The target was a WxcM-like domain-containing protein from Prevotellaceae: MEKKEEIILLPKIFDPRGSLTVTEEMKNIPFHIHRVEYLYGICQGKELEKYTEKESYKFYVALSGSFRITIQEDDDTKRDYMLNRPYQGLLIQGDTHYSIHDFSNGVVCLEIE

The starting antibody Fv, numbered sequentially along each chain: VH: QVQLQQSDAELVKPGASVKISCKASGYLSRGLIMHWAKQKPEQGLEWIGYINANTGETKYNEKFKGKATLTADKSSSTAYMQLNSLTSEDSAVYFCKRENSIHWGQGTTLTVSS VL: DIQMTQSPASLSVSVGETVTITCRASENINYNLAWYQQKQGKSPQLLVYAADDLIDGVPSRFSGSGSGTQYSLKINSLQSEDFGSYYCQHSKDYILTFGGGTRLEIK

Co-folded model of the target and the binder:
Amino acid sequence: MEKKEEIILLPKIFDPRGSLTVTEEMKNIPFHIHRVEYLYGICQGKELEKYTEKESYKFYVALSGSFRITIQEDDDTKRDYMLNRPYQGLLIQGDTHYSIHDFSNGVVCLEIE
Amino acid sequence: QVQLQQSDAELVKPGASVKISCKASGYLSRGLIMHWAKQKPEQGLEWIGYINANTGETKYNEKFKGKATLTADKSSSTAYMQLNSLTSEDSAVYFCKRENSIHWGQGTTLTVSS
Amino acid sequence: DIQMTQSPASLSVSVGETVTITCRASENINYNLAWYQQKQGKSPQLLVYAADDLIDGVPSRFSGSGSGTQYSLKINSLQSEDFGSYYCQHSKDYILTFGGGTRLEIK
């Protein structure tokens, strides 16, 4: 069964005063950006159950801290991804069930759809 | 795993054209840029250019303008590179590679012989 | 256009030795540099991203460093599987620039 998710490496442009990372629709992610959400102030132990609908995409980045995404392929198969870099994201194709969990203290979880 | 499957090796005569394909297995081709690179035997890698499979946008290394033409077919998740007016200098392995991904195609060997 | 100069072009070393490969850019590239390993007859494999971020699964004997115009890949305690070719790569606005490569051979 083909995977519906992929780690995307985004550019990191270093400056001594701070680094820059760019996400560009239809260039380094394969969809038009319609909505940007970021989750912060997350209670320890919080777990989110998610589903990306058919013909939709989700893209997740840890802007600070870390979190884990578990992809549920079927009852016996799960794949885990740790996100802990602001220049690395997980792209999730539609019709995918997943959970987001193991949020670190002070995490900012970016979701682009 | 996403795999990039390139077409088989080609043996062609000088002056001919060839079209090399790169098909993404499980590929989400909308907006992701596909790069192409050339590697002559025992030599380094040269960037040829890219195509954005969703928009059709291309950009070429100046050295390859007129030599290479990049196209894509969204419905088949396949990118193509056509090489024209072949000479022995075009004998090389050609790779496709997705933008911001660890995945490269396996390479397509082109041999141009008289 | 940005030029990437990679040195040395080739190197003969023994298993267990430490190797440093250098890339010099014609202008500041702000850590936007990757390192690849390529075995004979195979596709390049990414080792290091963003100058110093080691890709998951790559042995810790590999490390990247540098800033500005000068970057290095260091391989400590070489293993037999480390012989092959190494390339640096810079990218800007989706344009890729490769270094000339370093052929690492067994002495």

All structures and binding effects here were computed rather than measured, and may be mistaken.

## Variant 1

VH G31E/VL Y94F underperformed the starting design in silico. In CDR-H1, Gly31 had grazed the target's Met26, Ile29 and Pro30, whereas glutamate found no stable partner. In CDR-L3, Phe94 kept tyrosine's packing on target Glu24 and Lys27 and added Asn28, but without a hydroxyl it lost the hydrogen bond to Glu24. Either substitution could have been responsible.

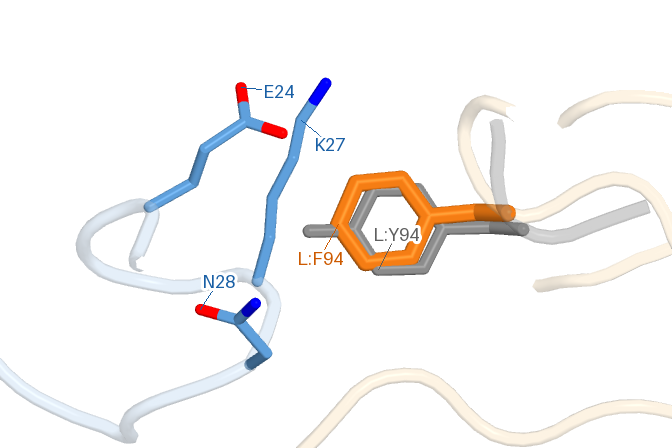
VL Y94F beside target Glu24, Lys27 and Asn28, with the old side chain in gray, the new in orange and the target's residues in blue. In every panel, a dashed line is a polar contact in that particular model; the text follows the consensus of the predictions, so the two can differ.

## Variant 2

With VH G31F/VL Y94N, predicted binding was greatly reduced. No reliable pose emerged, so the new contacts could not be read. A ring may have been too bulky for glycine's place near the target's Met26 and Pro30, or asparagine too short to replace tyrosine against its Glu24 and Lys27. The starting design remained the incumbent.

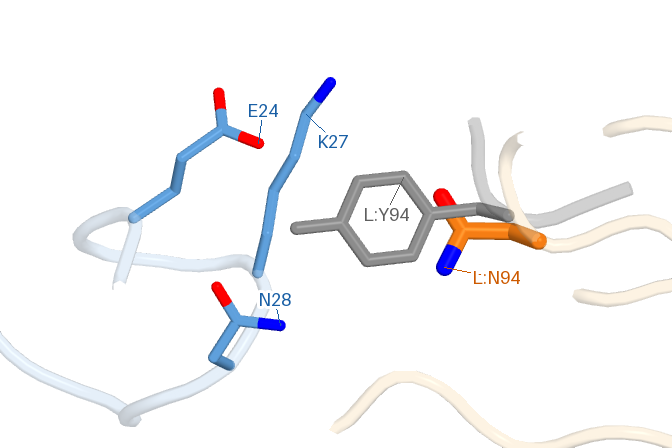
VL Y94N with target Glu24, Lys27 and Asn28.

## Variant 3

VH S29L left predicted binding essentially unchanged. Neither serine nor leucine made lasting contact with the target from this CDR-H1 position, so the extra hydrophobic surface apparently had nothing to bury against. The substitution was not kept.

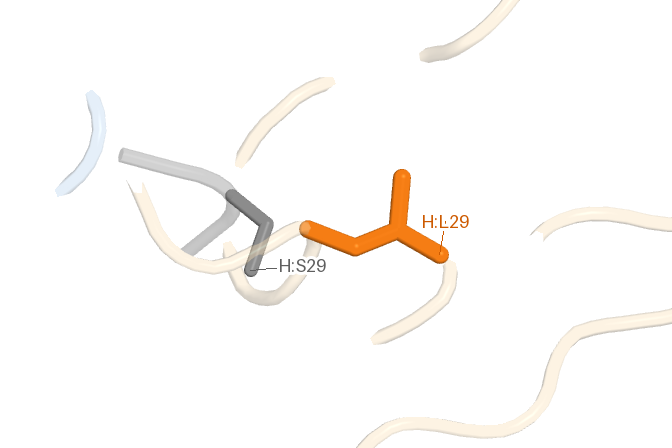
VH S29L, with no target residue near enough to be drawn.

## Variant 4

VH N100G was more likely to bind, by the model, and became the incumbent. In CDR-H3, Asn100 had rested on target Ile8 and Leu9 and hydrogen-bonded to the Leu9 backbone. Glycine made a main-chain-to-main-chain bond with Leu9 instead.

Elsewhere, VH Tyr27 gained packing on target Gln93, VH Leu28 reached target Glu6, and VH Ile33 formed a backbone bond with target Lys27. Removing the side chain plausibly let the loop settle against the target's strand.

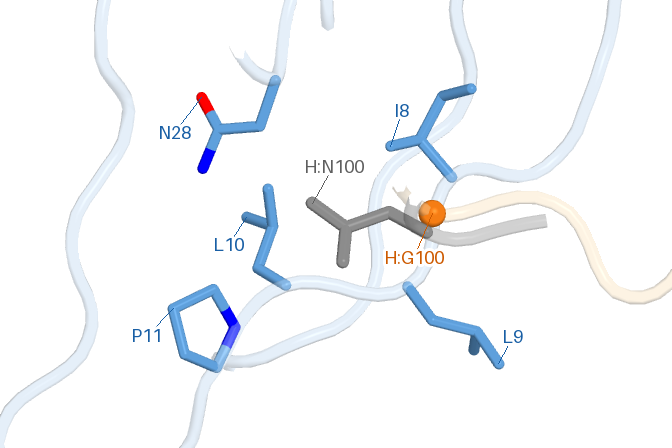
VH N100G with target Ile8, Leu9, Leu10, Pro11 and Asn28.

## Variant 5

VH N54D/VL Y94D fell far below the incumbent in silico. In CDR-H2, Asp54 lay against target Met26 just as asparagine had. VL Asp94 formed a salt bridge with target Lys27 but gave up tyrosine's packing and hydrogen bond, and it put a negative charge near target Glu24, making it the likelier culprit.

VH Leu32 also left target Asn28, and VH Ile33 lost its backbone bond. New contacts, including a salt bridge from VL Asp56 to target Arg85, did not compensate.

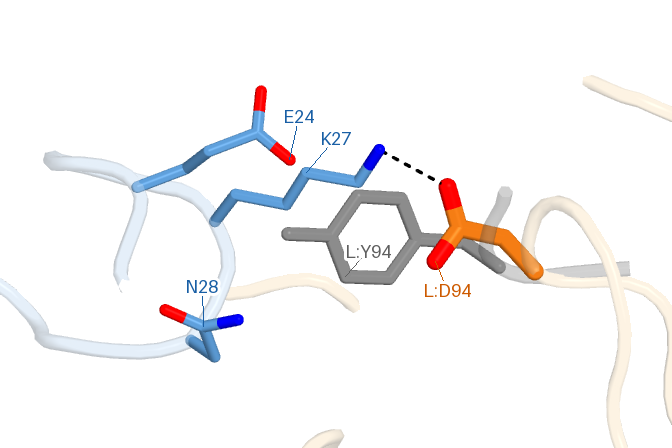
VL Y94D with target Glu24, Lys27 and Asn28.

## Variant 6

Predicted binding was reduced for VH L28M/VL A50E. VH Leu28 had leaned on target Glu6 and Leu91, while the more flexible methionine held no consistent contact. In CDR-L2, Glu50 retained alanine's contact with target Lys12 and added Tyr87, but formed no salt bridge with the lysine. VL Asn30 also lost its backbone bond to target Phe14. Both substitutions were discarded.

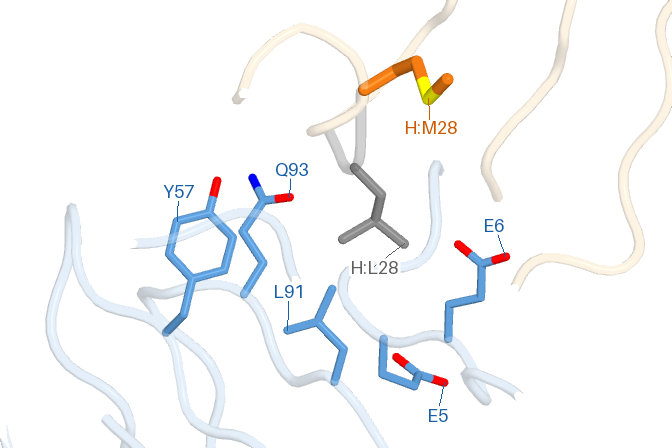
VH L28M with target Glu6, Tyr57, Leu91 and Gln93.

## Variant 7

By the model, VH L28Y/VL D53G was less likely to bind. VH Tyr28 exchanged leucine's partners for target Tyr57. In CDR-L2, Asp53 had packed against target Arg85 and Tyr87, with a salt bridge to the first and a hydrogen bond to the second. Glycine only skimmed them, although VL Leu54 gained a backbone bond to Arg85. Losing the well-matched carboxylate was a plausible cost, but it was not tested alone.

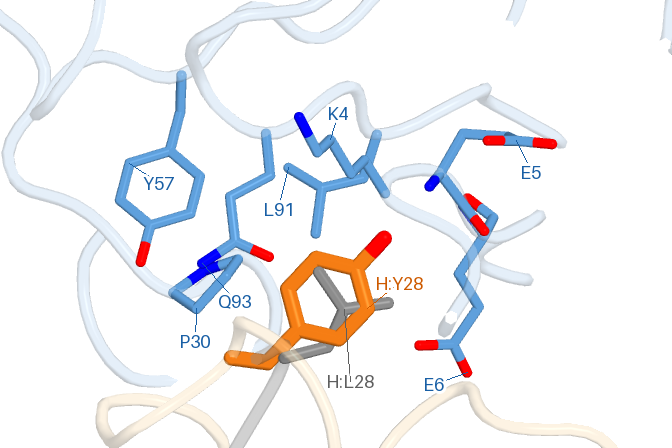
VH L28Y with target Glu6, Tyr57, Leu91 and Gln93.

## Variant 8

VH N54S performed on a par with the incumbent in silico and was not adopted. Asparagine had packed on target Met26, which the shorter serine hardly reached. That contact therefore seemed to contribute little.

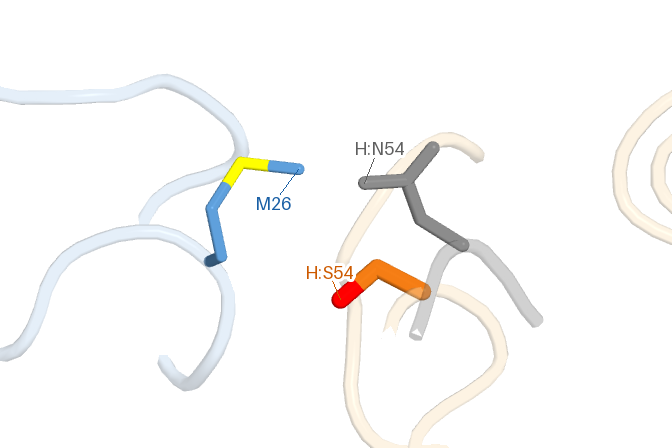
VH N54S beside target Met26.

## Variant 9

VH G26Q/VL Y49L underperformed in silico. VH Gln26 brushed target Glu2 as lightly as glycine had. The clearer change was in the VL framework, where Tyr49 had covered target Leu9, Leu10 and Tyr87 and hydrogen-bonded to the Leu10 backbone. Leucine kept Leu9 and Tyr87 but lost Leu10 entirely, suggesting that this site rewarded a long ring with a polar tip.

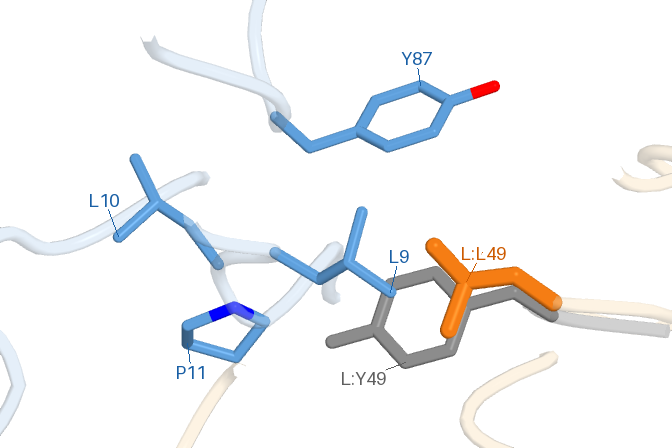
VL Y49L with target Leu9, Leu10, Pro11 and Tyr87.

## Variant 10

Predicted binding improved with VH Y27G/VL N30K, and both were carried forward. VH Gly27 surrendered tyrosine's packing on target Gln93, keeping only glancing contact with Glu2, Lys3 and Gln93. In CDR-L1, Lys30 reproduced asparagine's packing on target Ile13 and Phe14 and its backbone bond to Phe14.

Neither site explained the gain directly. VH Ile102 newly packed on target Leu9, which may have reflected a small resettling of the interface.

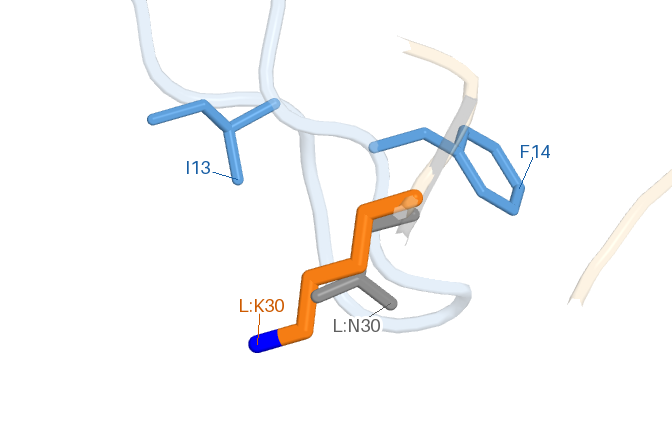
VL N30K with target Ile13 and Phe14.

## Variant 11

VH E99M/VL Y94L was much less likely to bind, by the model. In CDR-H3, Met99 packed on target Asn28, which glutamate had only approached. VL Leu94, however, lost tyrosine's hold on target Glu24 and Lys27 and gained nothing durable. Every replacement of Tyr94 so far had accompanied a decline, pointing to the value of both ring and hydroxyl, although each had come with another substitution.

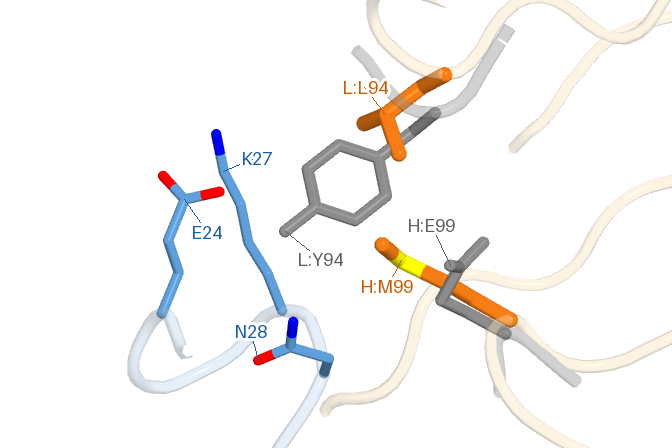
VL Y94L and VH E99M with target Glu24, Lys27 and Asn28.

## Variant 12

VH L32A/VH N54D outperformed the incumbent in silico and replaced it. In CDR-H1, Leu32 had spanned target Asn28, Ile29 and Pro30, while alanine touched only Pro30. Asp54 kept the contact with target Met26, and VH Ser101 lost its hydrogen bond to target Glu6.

These losses did not account for an improvement. Alanine may have eased crowding, or aspartate may have suited the nearby target Lys27. The result did reinforce the suspicion that VL Y94D had caused the drop in variant 5.

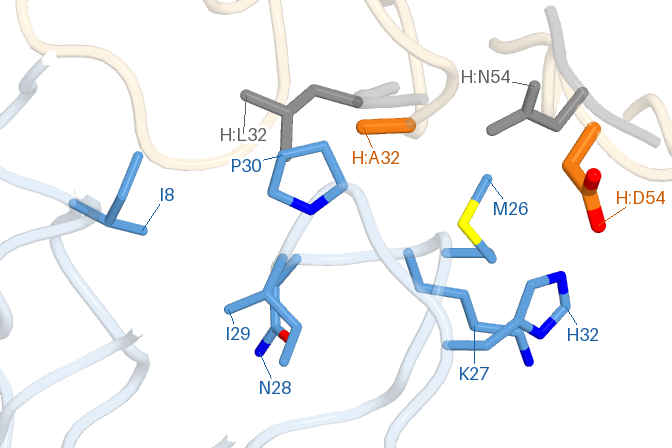
VH L32A and VH N54D with target Met26, Lys27, Asn28, Ile29 and Pro30.

## Variant 13

For VH S29L/VL N32Q, predicted binding was improved, making it the new incumbent. VH Leu29 again had no settled partner. In CDR-L1, Asn32 had just skirted target Pro11 and Lys12, whereas glutamine, one methylene longer, packed on Ile13.

Meanwhile, VH Gly27 and Leu28 lost backbone bonds to target Gln93, and Leu28 left target Lys4. Since S29L alone had been neutral, glutamine's reach was the likelier benefit, though that comparison involved an earlier design.

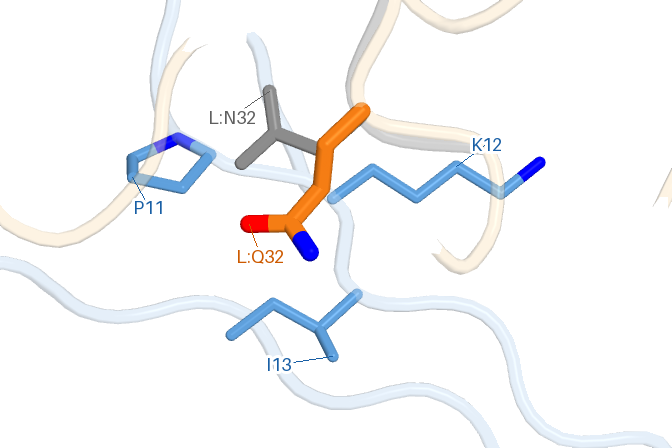
VL N32Q with target Pro11, Lys12 and Ile13.

## Variant 14

VH G31D sharply reduced predicted binding. Glycine had sat lightly against target Met26, Lys27, Ile29 and Pro30. Aspartate made no persistent contact, the pose shifted, and VH Leu28 came off target Gln93.

This time a single substitution carried the effect. Together with the glutamate and phenylalanine variants, it suggested that the position had little room for a side chain, or needed a backbone shape that glycine adopts most easily.

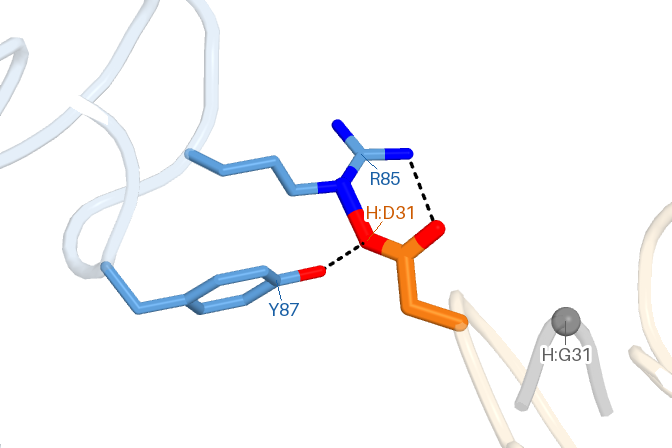
VH G31D, with the old binder laid onto the new pose and target Arg85 and Tyr87 drawn.

## Variant 15

VH G27I/VH G100L underperformed by a wide margin in silico. Ile27 packed on target Tyr57, Leu91 and Gln93, where glycine had scarcely met Tyr57. Leu100 packed on target Ile8, Asn28, Ile29 and Pro30, but the backbone bond to Leu9 disappeared, and VH Ile102 lost target Ile7.

The added hydrophobic contact did not pay off. As in variant 4, close approach of the CDR-H3 backbone may have mattered more, though Ile27 could have shared the blame.

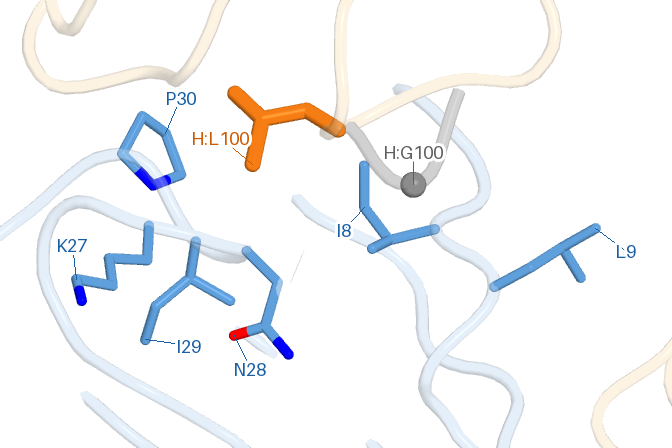
VH G100L with target Ile8, Leu9, Asn28, Ile29 and Pro30.

## Variant 16

VH G26Y was about as likely to bind as the incumbent, by the model, and was left aside. Glycine had hydrogen-bonded to target Glu2 through its own backbone. Tyrosine bonded to the Glu2 backbone and packed on that residue too. Contact with this probably mobile end of the target seemed to be worth little.

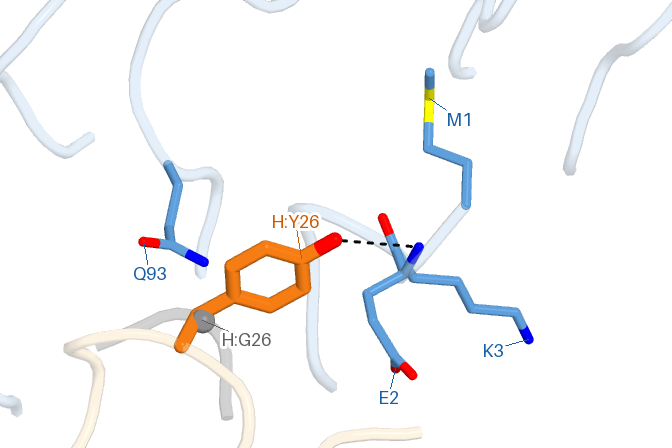
VH G26Y with target Met1, Glu2, Lys3 and Gln93.

## Variant 17

VH L28F/VL A50Q lowered predicted binding. VH Phe28 extended leucine's contact with target Gln93 to Tyr57 and Leu91. VL Gln50 touched target Lys12 and Tyr87, as alanine had, but VL Gln32 lost target Ile13. Both enlargements of VL Ala50 had now coincided with a lost CDR-L1 contact, hinting at crowding, although both were paired with a change at VH 28.

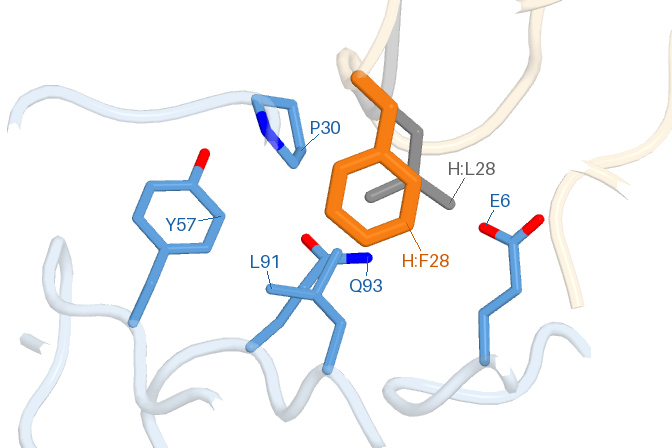
VH L28F with target Glu6, Pro30, Tyr57, Leu91 and Gln93.

## Variant 18

Predicted binding was about the same with VH R30Y, so the incumbent stayed. In CDR-H1, arginine and tyrosine alike made only marginal contact with target Met26 and Pro30. Exchanging a charge for a ring apparently mattered little there.

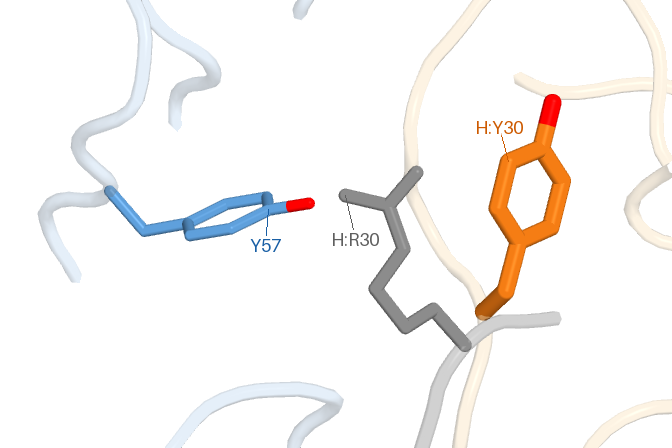
VH R30Y with target Tyr57.

## What the target wanted

The best design was variant 13, which carried VH Y27G/S29L/L32A/N54D/N100G and VL N30K/N32Q. It far outperformed the start in silico, and its interface was predicted with confidence.

Its sequence: VH: QVQLQQSDAELVKPGASVKISCKASGGLLRGAIMHWAKQKPEQGLEWIGYINADTGETKYNEKFKGKATLTADKSSSTAYMQLNSLTSEDSAVYFCKREGSIHWGQGTTLTVSS VL: DIQMTQSPASLSVSVGETVTITCRASENIKYQLAWYQQKQGKSPQLLVYAADDLIDGVPSRFSGSGSGTQYSLKINSLQSEDFGSYYCQHSKDYILTFGGGTRLEIK

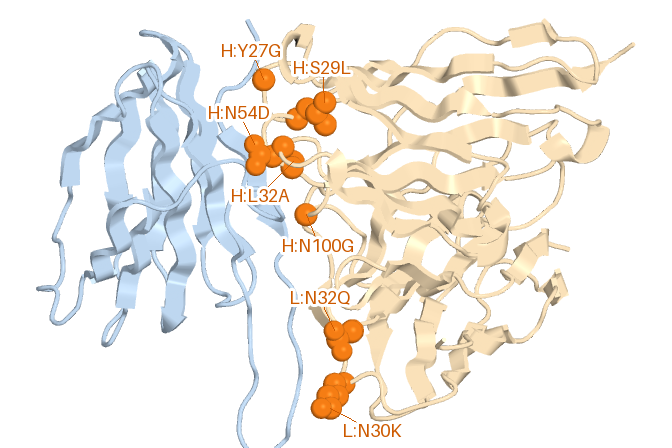
The final complex, with the target pale blue, the binder pale orange and side chains that differ from the start as orange spheres.

The predictions favored backbone pairing with the target: VH Gly100 with Leu9, VH Ile33 with Lys27, and VL Lys30 with Phe14. The clearest evidence was for glycine at VH 100 and VH 31, each tested by a single substitution. Small residues at VH 27 and 32 were also favored, though only within pairs.

Among larger side chains, the predictions favored tyrosines that both packed and hydrogen-bonded, with VL Tyr49 at target Leu9, Leu10 and Tyr87, and VL Tyr94 at target Glu24 and Lys27. They also favored an acid at VL 53 facing target Arg85, glutamine at VL 32 reaching target Ile13, leucine at VH 28 and alanine at VL 50, all on the evidence of paired substitutions. VH Arg98 on target Glu6, VH Asn52 on Met26, VH Ile102 on Ile7 and Leu9, and VL Tyr31 on Phe14 also supported the modelled interface but were never varied.

VH 26, 29, 30 and 54 appeared tolerant. The predictions argued against filling the glycine sites at VH 31 and 100, enlarging VL Ala50, or trading the tyrosines' combined packing and hydrogen bonding for hydrophobic contact or charge alone.